Nanobody substitutions against a head-tail adaptor protein

A phenylalanine on a loop of the head-tail adaptor protein was the most distinctive residue of this site, lying between a short helical stretch and a strand, with an arginine and a pair of acidic residues further along the surface. The binder was a nanobody (VHH). All structures and outcomes here came from computation, so better and poorer refer to predictions and never to measured affinity.

Target sequence: MWSDVLYLLEEIESLDELNRPHYSYKETKVYANKISVKRSEFYQAQAAGFKPEKSFEIRTIEFDEDKHTKVKYKDVTYKILRSYEVNSEITEIVLTGLNNNHEQQ

Starting nanobody: QVQLVESGGGLVQPGGSLRLSCAASGFTSSSRGMGWFRQDPGKEREFVAALNELFGLIAYADSVKGRFTISRDNAKNTLYLQMNNPKPEDTAVYYCARQRLSIYLKSEEEYRYWGQGTQVTVSS

Predicted structure:
């Protein structure tokens, strides 16, 4: 358990010497448990037109739902479709790929 | 500090129009769903409309489809609800809301931040 590595991605703003904003991602390494996408989440996400690909448990204290919107796992970046705080210790996240060409409109 | 501020409410005649605005400030990410809910005194709050542009999602309650239009001005970080052909049953306090990280637009429990509400009254 806790054998997978994720990088939580936070968009950060920095200002140059002319006070102009520049944006980059801050990576925070966390350990995680890979879990199956729950059947109910799979159906609900598909009804909304999205393919949930992966799901993980992470430590709640390490996750900030106001800052972390993407995850890097094995050098692939995913969007977080939903996060769910199971309890004060555990948060579940559901991921989809960034390049989802089949769903483009 | 994060804040949602509704404006544009008031009295409107049936068949007229009204535009509600919701100015969002203090948020560090623009990639969240936003929407409108409404509530009469003593009743449960009900979904009206929402969108999430990151995921290309838009939804309306059946009772307002074809009459209300939701839109967003990203440059002003402002959400709008255009209310055309309002009916007396549209009378309510209208709340602007912003989701936590979720794609489920109609689920009230997925919304973390709420405005103070603005009263809309459609004369009978």
């Amino acid at each position: 358990m806790w054998s997978d590595v994720l990088y939580l991605l936070e968009e950060i703003e920095s200002l140059d010497e002319l006070n102009r904003p520049h944006y980059s991602y801050k990576e925070t390494k966390v350990y995680a448990n890979k879990i199956s996408v729950k059947r109910s989440e799979f159906y609900q996400a598909q009804a909304a037109g999205f393919k949930p690909e992966k799901s993980f448990e992470i430590r709640t204290i390490e996750f900030d739902e106001d800052k972390h919107t993407k995850v890097k796992y094995k050098d692939v970046t995913y969007k977080i479709l939903r996060s769910y705080e199971v309890n004060s210790e555990i948060t579940e996240i559901v991921l989809t790929g960034l390049n989802n060409n089949h769903e483009q409109q | 500090q994060v804040q949602l501020v509704e404006s544009g409410g008031g009295l409107v005649q049936p068949g007229g129009s009204l535009r509600l605005s919701c100015a969002a400030s203090g948020f560090t990410s623009s990639s969240r769903g936003m929407g409108w809910f409404r509530q009469d005194p003593g009743k449960e709050r009900e979904f009206v409309a929402a969108l999430n542009e990151l995921f290309g999602l838009i939804a309306y309650a059946d009772s307002v489809k074809g009459r209300f239009t939701i839109s967003r001005d990203n440059a002003k970080n402002t959400l709008y609800l255009q209310m055309n052909n309002p009916k007396p049953e549209d009378t309510a306090v209208y709340y602007c809301a912003r989701q936590r990280l979720s794609i489920y637009l109609k689920s009230e429990e997925e919304y973390r931040y709420w405005g103070q509400g603005t009263q809309v009254t459609v004369s009978s």

Positions are numbered sequentially along each chain, not by an antibody scheme. In the starting model, the binder's F55, L57 and I103 gathered around that phenylalanine, target F50. Binder R112 paired with target E65 and D66, and binder E110 with target R82. Each design was made from the best one so far, called the parent.

Design 1. Substituting E to Q at position 53 and K to D at position 106 left predicted affinity essentially unchanged. Neither position, in CDR2 and CDR3 respectively, had a steady target contact before or after, which probably explains why their charges mattered so little. A salt bridge appeared between binder R98 and target D66, but the starting nanobody remained the parent.

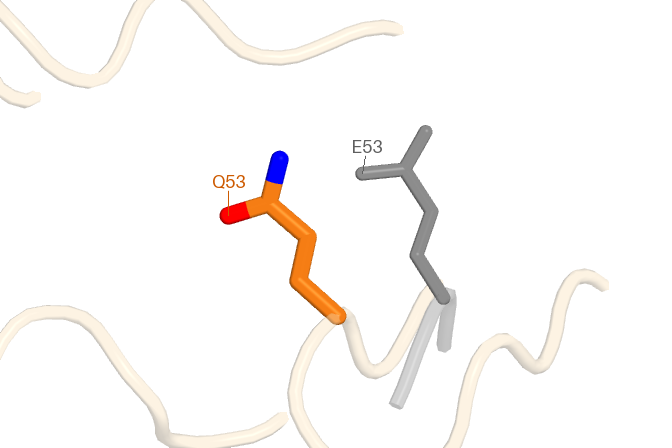
E to Q at position 53, with no target residue near enough to draw; close-ups show the old side chain in gray, the new one in orange and target residues in blue. In every panel, a dashed line is a polar contact in that particular model; some don't hold up in repeat predictions, and the text doesn't count them.

Design 2. With L to R at position 54 and L to I at position 101, predicted affinity rose. In CDR3, L101 had rested against target T69 and I80, whereas I101 lay against E65, I80 and R82, keeping the backbone hydrogen bond to S83. Beta-branched isoleucine favors an extended backbone, which may suit pairing with a target strand. Position 54 in CDR2 only traded a glancing contact with target K79 for one with T69. The two substitutions could not be separated, and both went into the new parent.

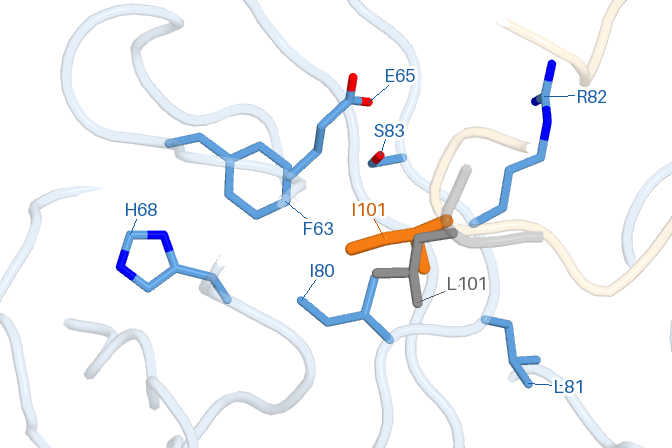
L to I at position 101, with target residues including E65, I80, R82 and S83.

Design 3. Four CDR3 substitutions, I to N at position 101, S to V at 102, E to Y at 110 and Y to K at 113, gave a far poorer predicted binder. The model could no longer place the nanobody reliably. Losing the nonpolar packing of I101 and the charge that paired E110 with target R82 were both plausible causes. The parent's S102 and Y113 had only brushed the target.

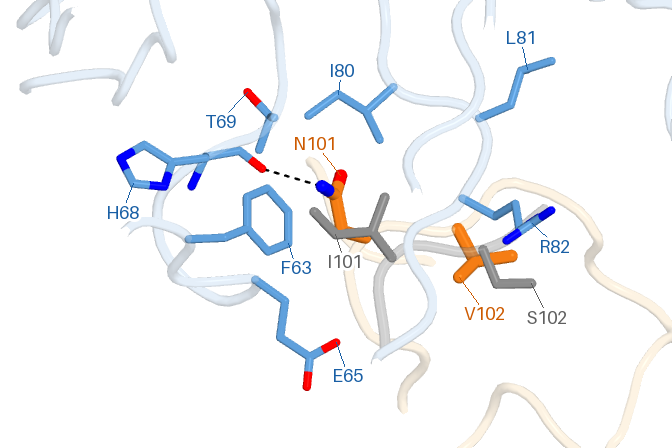
I to N at position 101 and S to V at 102, near target E65, I80, L81 and R82.

Design 4. Predicted affinity fell sharply with S to N at position 30, L to P at 57, I to F at 103 and R to K at 112. No dependable binding mode emerged. In the parent, L57 and I103 both leaned on target F50, and I103 also met A45 and formed a backbone hydrogen bond with L81. Proline may have distorted CDR2, or phenylalanine may have crowded that patch. Lysine kept the charge of R112, though with less reach.

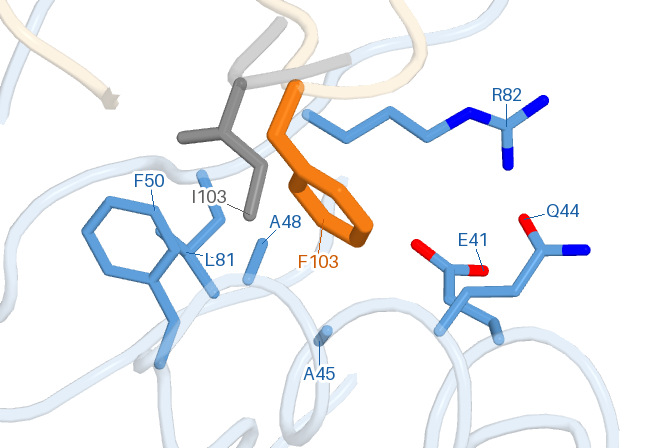
I to F at position 103, beside target A45, F50 and L81.

Design 5. The single substitution Y to L at position 104 lowered predicted affinity. This CDR3 tyrosine had hydrogen-bonded to target E41 and the backbone of A45, while packing against both and against Q44 and R82. Leucine, shorter and without a hydroxyl, kept only the packing on Q44 and R82. A new salt bridge from binder R32 to target D66 apparently did not compensate, and the parent stood.

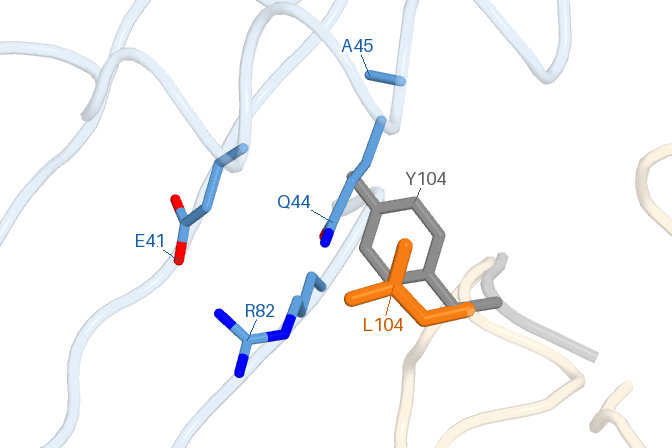
Y to L at position 104, with target E41, Q44, A45 and R82.

Design 6. Combining I to W at position 103 with R to Q at 112 produced a much poorer predicted binder. Its placement was too uncertain to read contacts from. Tryptophan may have been too bulky for the space by target A45 and F50, and neutral glutamine could not replace the salt bridge from R112 to target E65.

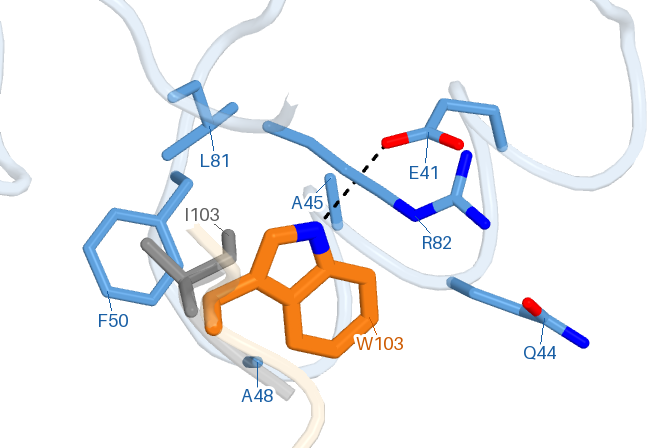
I to W at position 103, near target A45, A48, F50 and L81.

Design 7. S to N at position 30, I to T at 103, E to S at 110 and Y to W at 113 brought a large fall in predicted affinity. The complex had no trustworthy geometry. Threonine kept isoleucine's branching but offered a hydroxyl to a nonpolar patch, while serine removed the charge facing target R82. Either could have contributed.

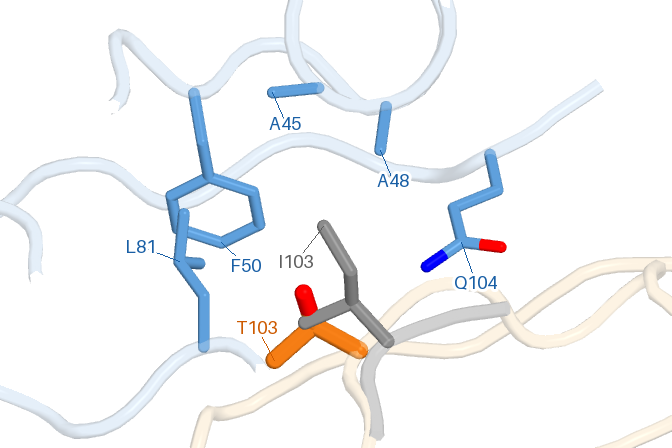
I to T at position 103, with target A45, A48, F50 and L81.

Design 8. S to R at position 30, by itself, made no real difference to predicted affinity. This CDR1 serine had grazed target D66 and T69, and arginine found no lasting partner, so there seemed little to lose or gain. The substitution was not kept.

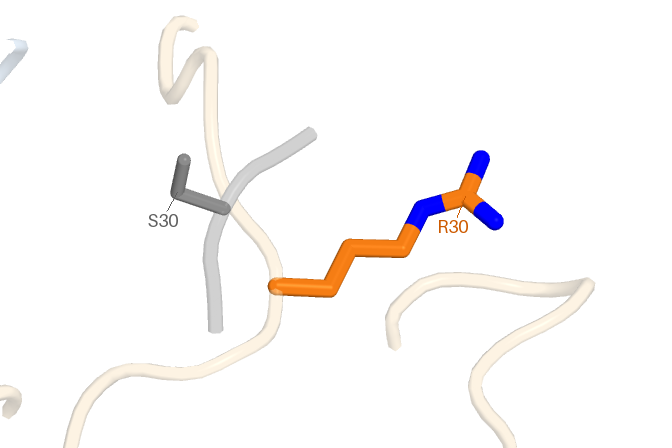
S to R at position 30, with the old binder laid onto the new pose and no target residue in drawing range.

Design 9. The pair I to N at position 103 and Y to I at 113 made a far poorer predicted binder. The nanobody had no well-defined position on the target. Since Y113 had only skimmed target E65 and D66, the likelier cause was placing a polar amide where I103 had packed on A45 and F50, although that was not tested alone.

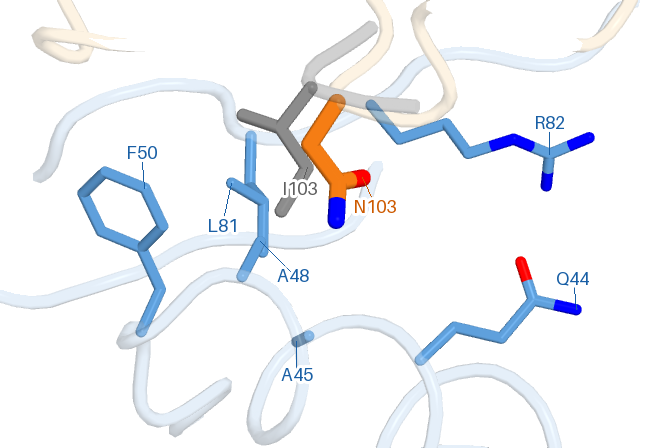
I to N at position 103, beside target A45, F50 and L81.

Design 10. Predicted affinity held level after K to S at position 106. Neither side chain engaged the target steadily, consistent with design 1, and the parent was retained.

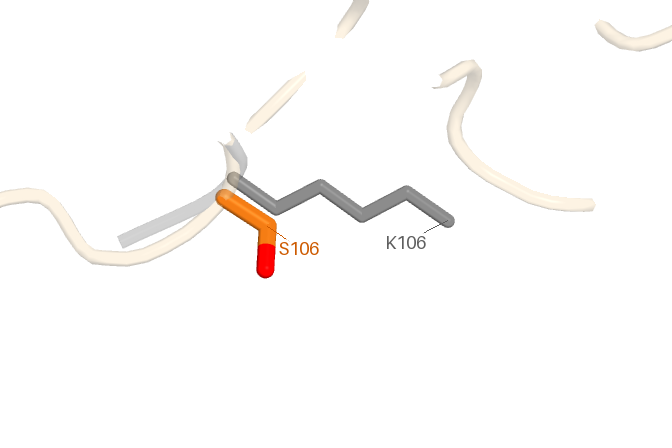
K to S at position 106, with no target residue close enough to show.

Design 11. With T to I at position 28, G to A at 33, M to L at 34 and Y to L at 104, predicted affinity dropped steeply. No convincing complex was modelled. Isoleucine could not reproduce the hydrogen bond from T28 to the backbone of target D66, and leucine lacked the hydroxyl of Y104. Positions 33 and 34 had no steady target contacts, but changing them might have disturbed the base of CDR1.

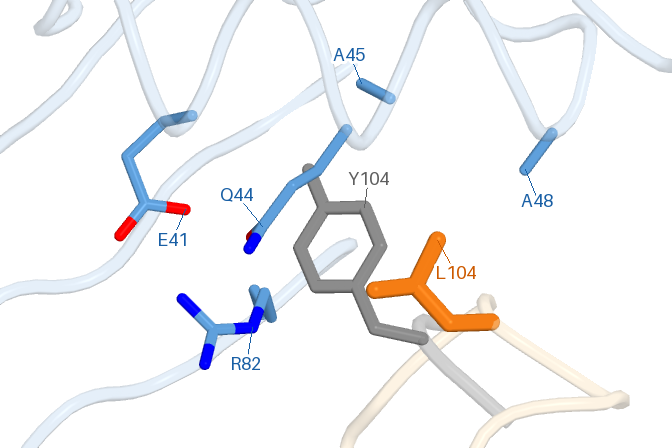
Y to L at position 104, near target E41, Q44, A45 and R82.

Design 12. Y to M at position 104 gave a poorer predicted binder. Flexible methionine reached target E41 as well as Q44 and R82, but made neither of tyrosine's hydrogen bonds. In this parent, nonpolar packing alone seemed an incomplete replacement.

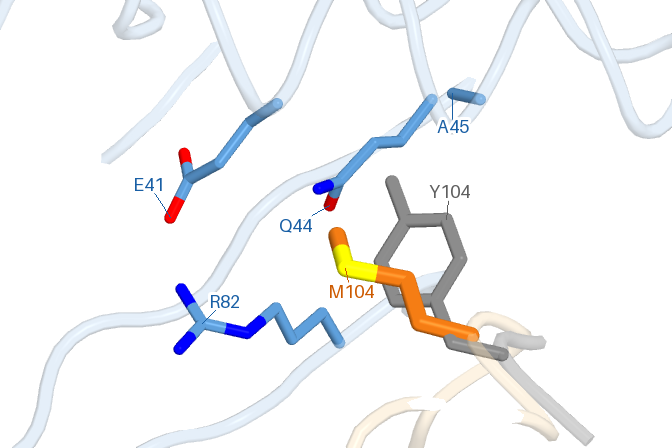
Y to M at position 104, with target E41, Q44, A45 and R82.

Design 13. A large loss of predicted affinity followed L to F at position 57, R to K at 100, I to P at 101 and Y to L at 104. The pose was unreliable. Proline has no backbone NH and restricts the chain, so it may have disrupted the pairing of position 101 with target S83. The contacts of binder L57 and Y104 were also at stake, leaving the cause unresolved.

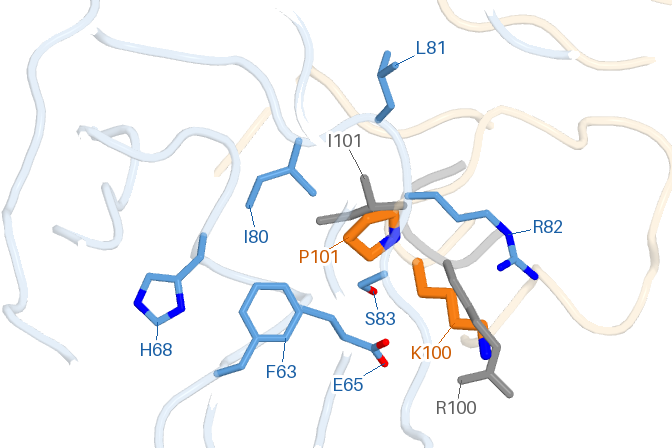
I to P at position 101 and R to K at 100, near target E65, I80, R82 and S83.

Design 14. S to R at position 30, R to W at 100, Y to F at 104 and Y to W at 113 together reduced predicted affinity. Both tryptophans packed on target E65, with W100 also reaching E85, while R30 had no stable contact. F104 stayed against target Q44, A45 and R82 but lost both hydrogen bonds. That hinted at a role for the tyrosine hydroxyl, without isolating it.

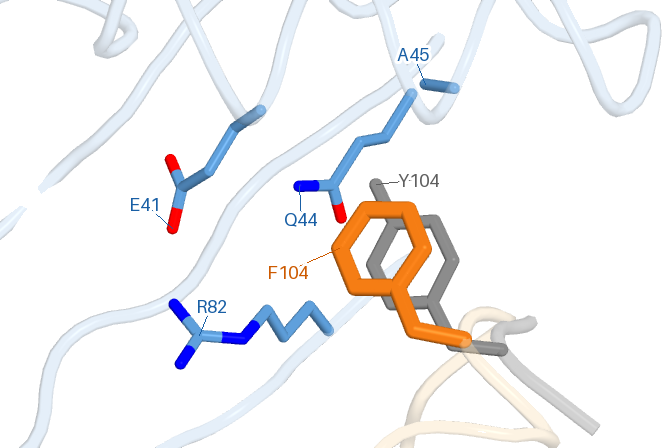
Y to F at position 104, beside target E41, Q44, A45 and R82.

Design 15. T to Y at position 28, I to L at 101, S to L at 102 and R to W at 112 yielded a much poorer predicted binder. The model did not settle on a credible interface. Leucine at 101 had been accommodated in the starting nanobody, so the added bulk at the other positions, or the lost salt bridge to target E65, was more suspect.

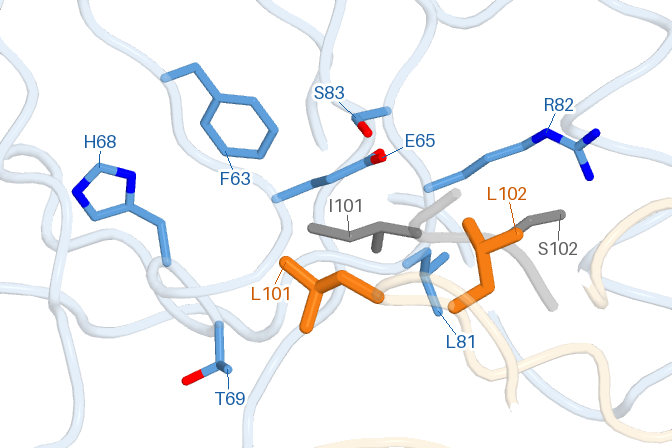
I to L at position 101 and S to L at 102, near target E65, L81, R82 and S83.

Design 16. Predicted affinity fell with S to E at position 30, R to K at 54, I to V at 103 and R to M at 112. Valine packed on target A48, F50 and L81 and kept the backbone bond to L81, suggesting that a small branched hydrophobe still fitted. M112 lost the salt bridge to target E65, and neither E30 nor K54 held a contact. Binder R32 picked up target E65 and D66 and binder L57 reached A48, but Y104 lost its bond to the target's A45 backbone. Design 2 remained the parent.

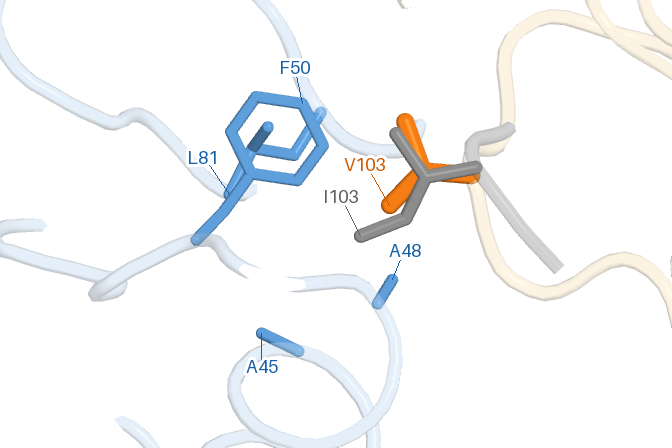
I to V at position 103, with target A45, A48, F50 and L81.

Design 17. T to I at position 28, S to R at 30, Q to L at 99 and Y to L at 104 made a better predicted binder. R30 now formed a salt bridge with target E11 and lay against Y23, and binder R32 and Y113 gained hydrogen bonds to target D66. I28 gave up threonine's bond to D66, L99 had no steady contact, and L104 kept only target Q44 and R82. Alone, R30 had been neutral and L104 unfavorable, so the gain appeared to depend on context, perhaps a repositioned CDR1. All four were carried forward.

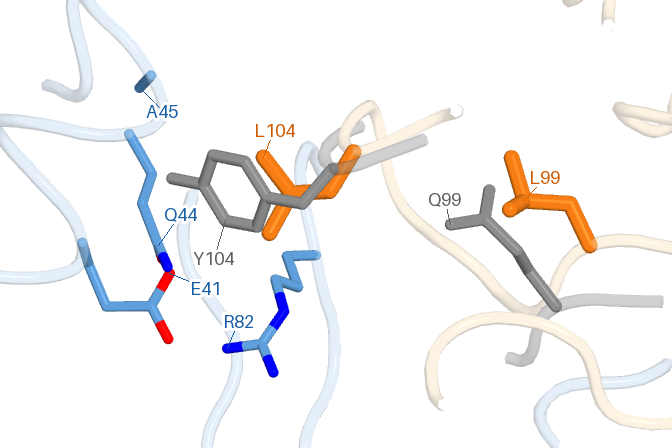
Y to L at position 104 and Q to L at 99, with target E41, Q44, A45 and R82.

Design 18. R to L at position 32 raised predicted affinity. Arginine had packed on target D66 and hydrogen-bonded to the backbone of E65 and D66, whereas leucine packed on D66 and T69. Binder I28 now reached target I12 and binder S31 hydrogen-bonded to target E11, although R100 lost some packing on E65. The compact side chain may have let CDR1 settle closer to the target, and it was kept.

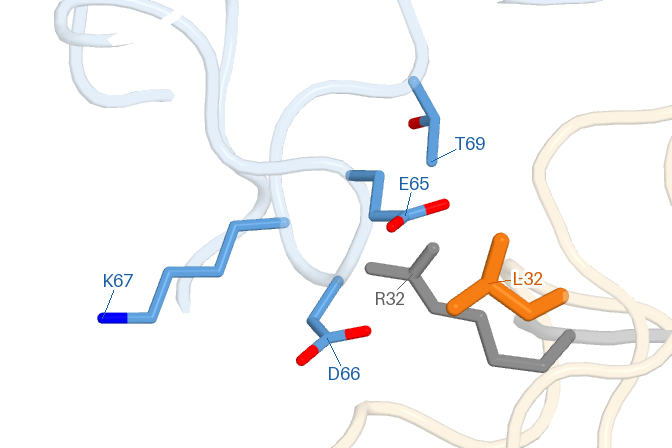
R to L at position 32, beside target E65, D66, K67 and T69.

Design 18 was the best overall, a far better predicted binder than the start, with a confidently modelled interface.

Final nanobody: QVQLVESGGGLVQPGGSLRLSCAASGFISRSLGMGWFRQDPGKEREFVAALNERFGLIAYADSVKGRFTISRDNAKNTLYLQMNNPKPEDTAVYYCARLRISILLKSEEEYRYWGQGTQVTVSS

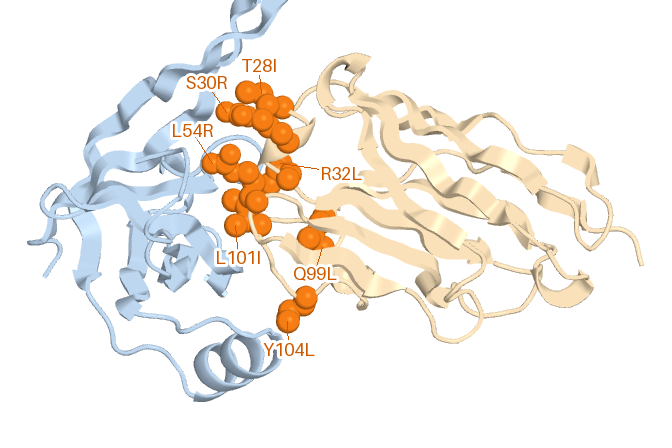
The whole final complex, with the target in pale blue, the binder in pale orange and side chains that differ from the start as orange spheres.

For this target, the predictions favored a nonpolar core: binder F55 and L57 on target F50, with I101 and I103 packing along the I80 to S83 strand and bonding to its backbone. Around it they favored complementary charges, with binder R98, R100 and R112 facing target E65 and D66, and binder E110 facing R82. In CDR1, the preferred combination was a compact leucine at 32, with I28, R30 and S31 reaching the target's E11, I12 and Y23. At binder position 104, tyrosine did better than leucine or methionine in direct comparisons, and leucine was part of a gain only alongside other substitutions. Position 106 appeared tolerant. The predictions argued against aromatic or polar residues at 103, asparagine or proline at 101, and replacing R112 or E110, although all of those were tested only in combinations.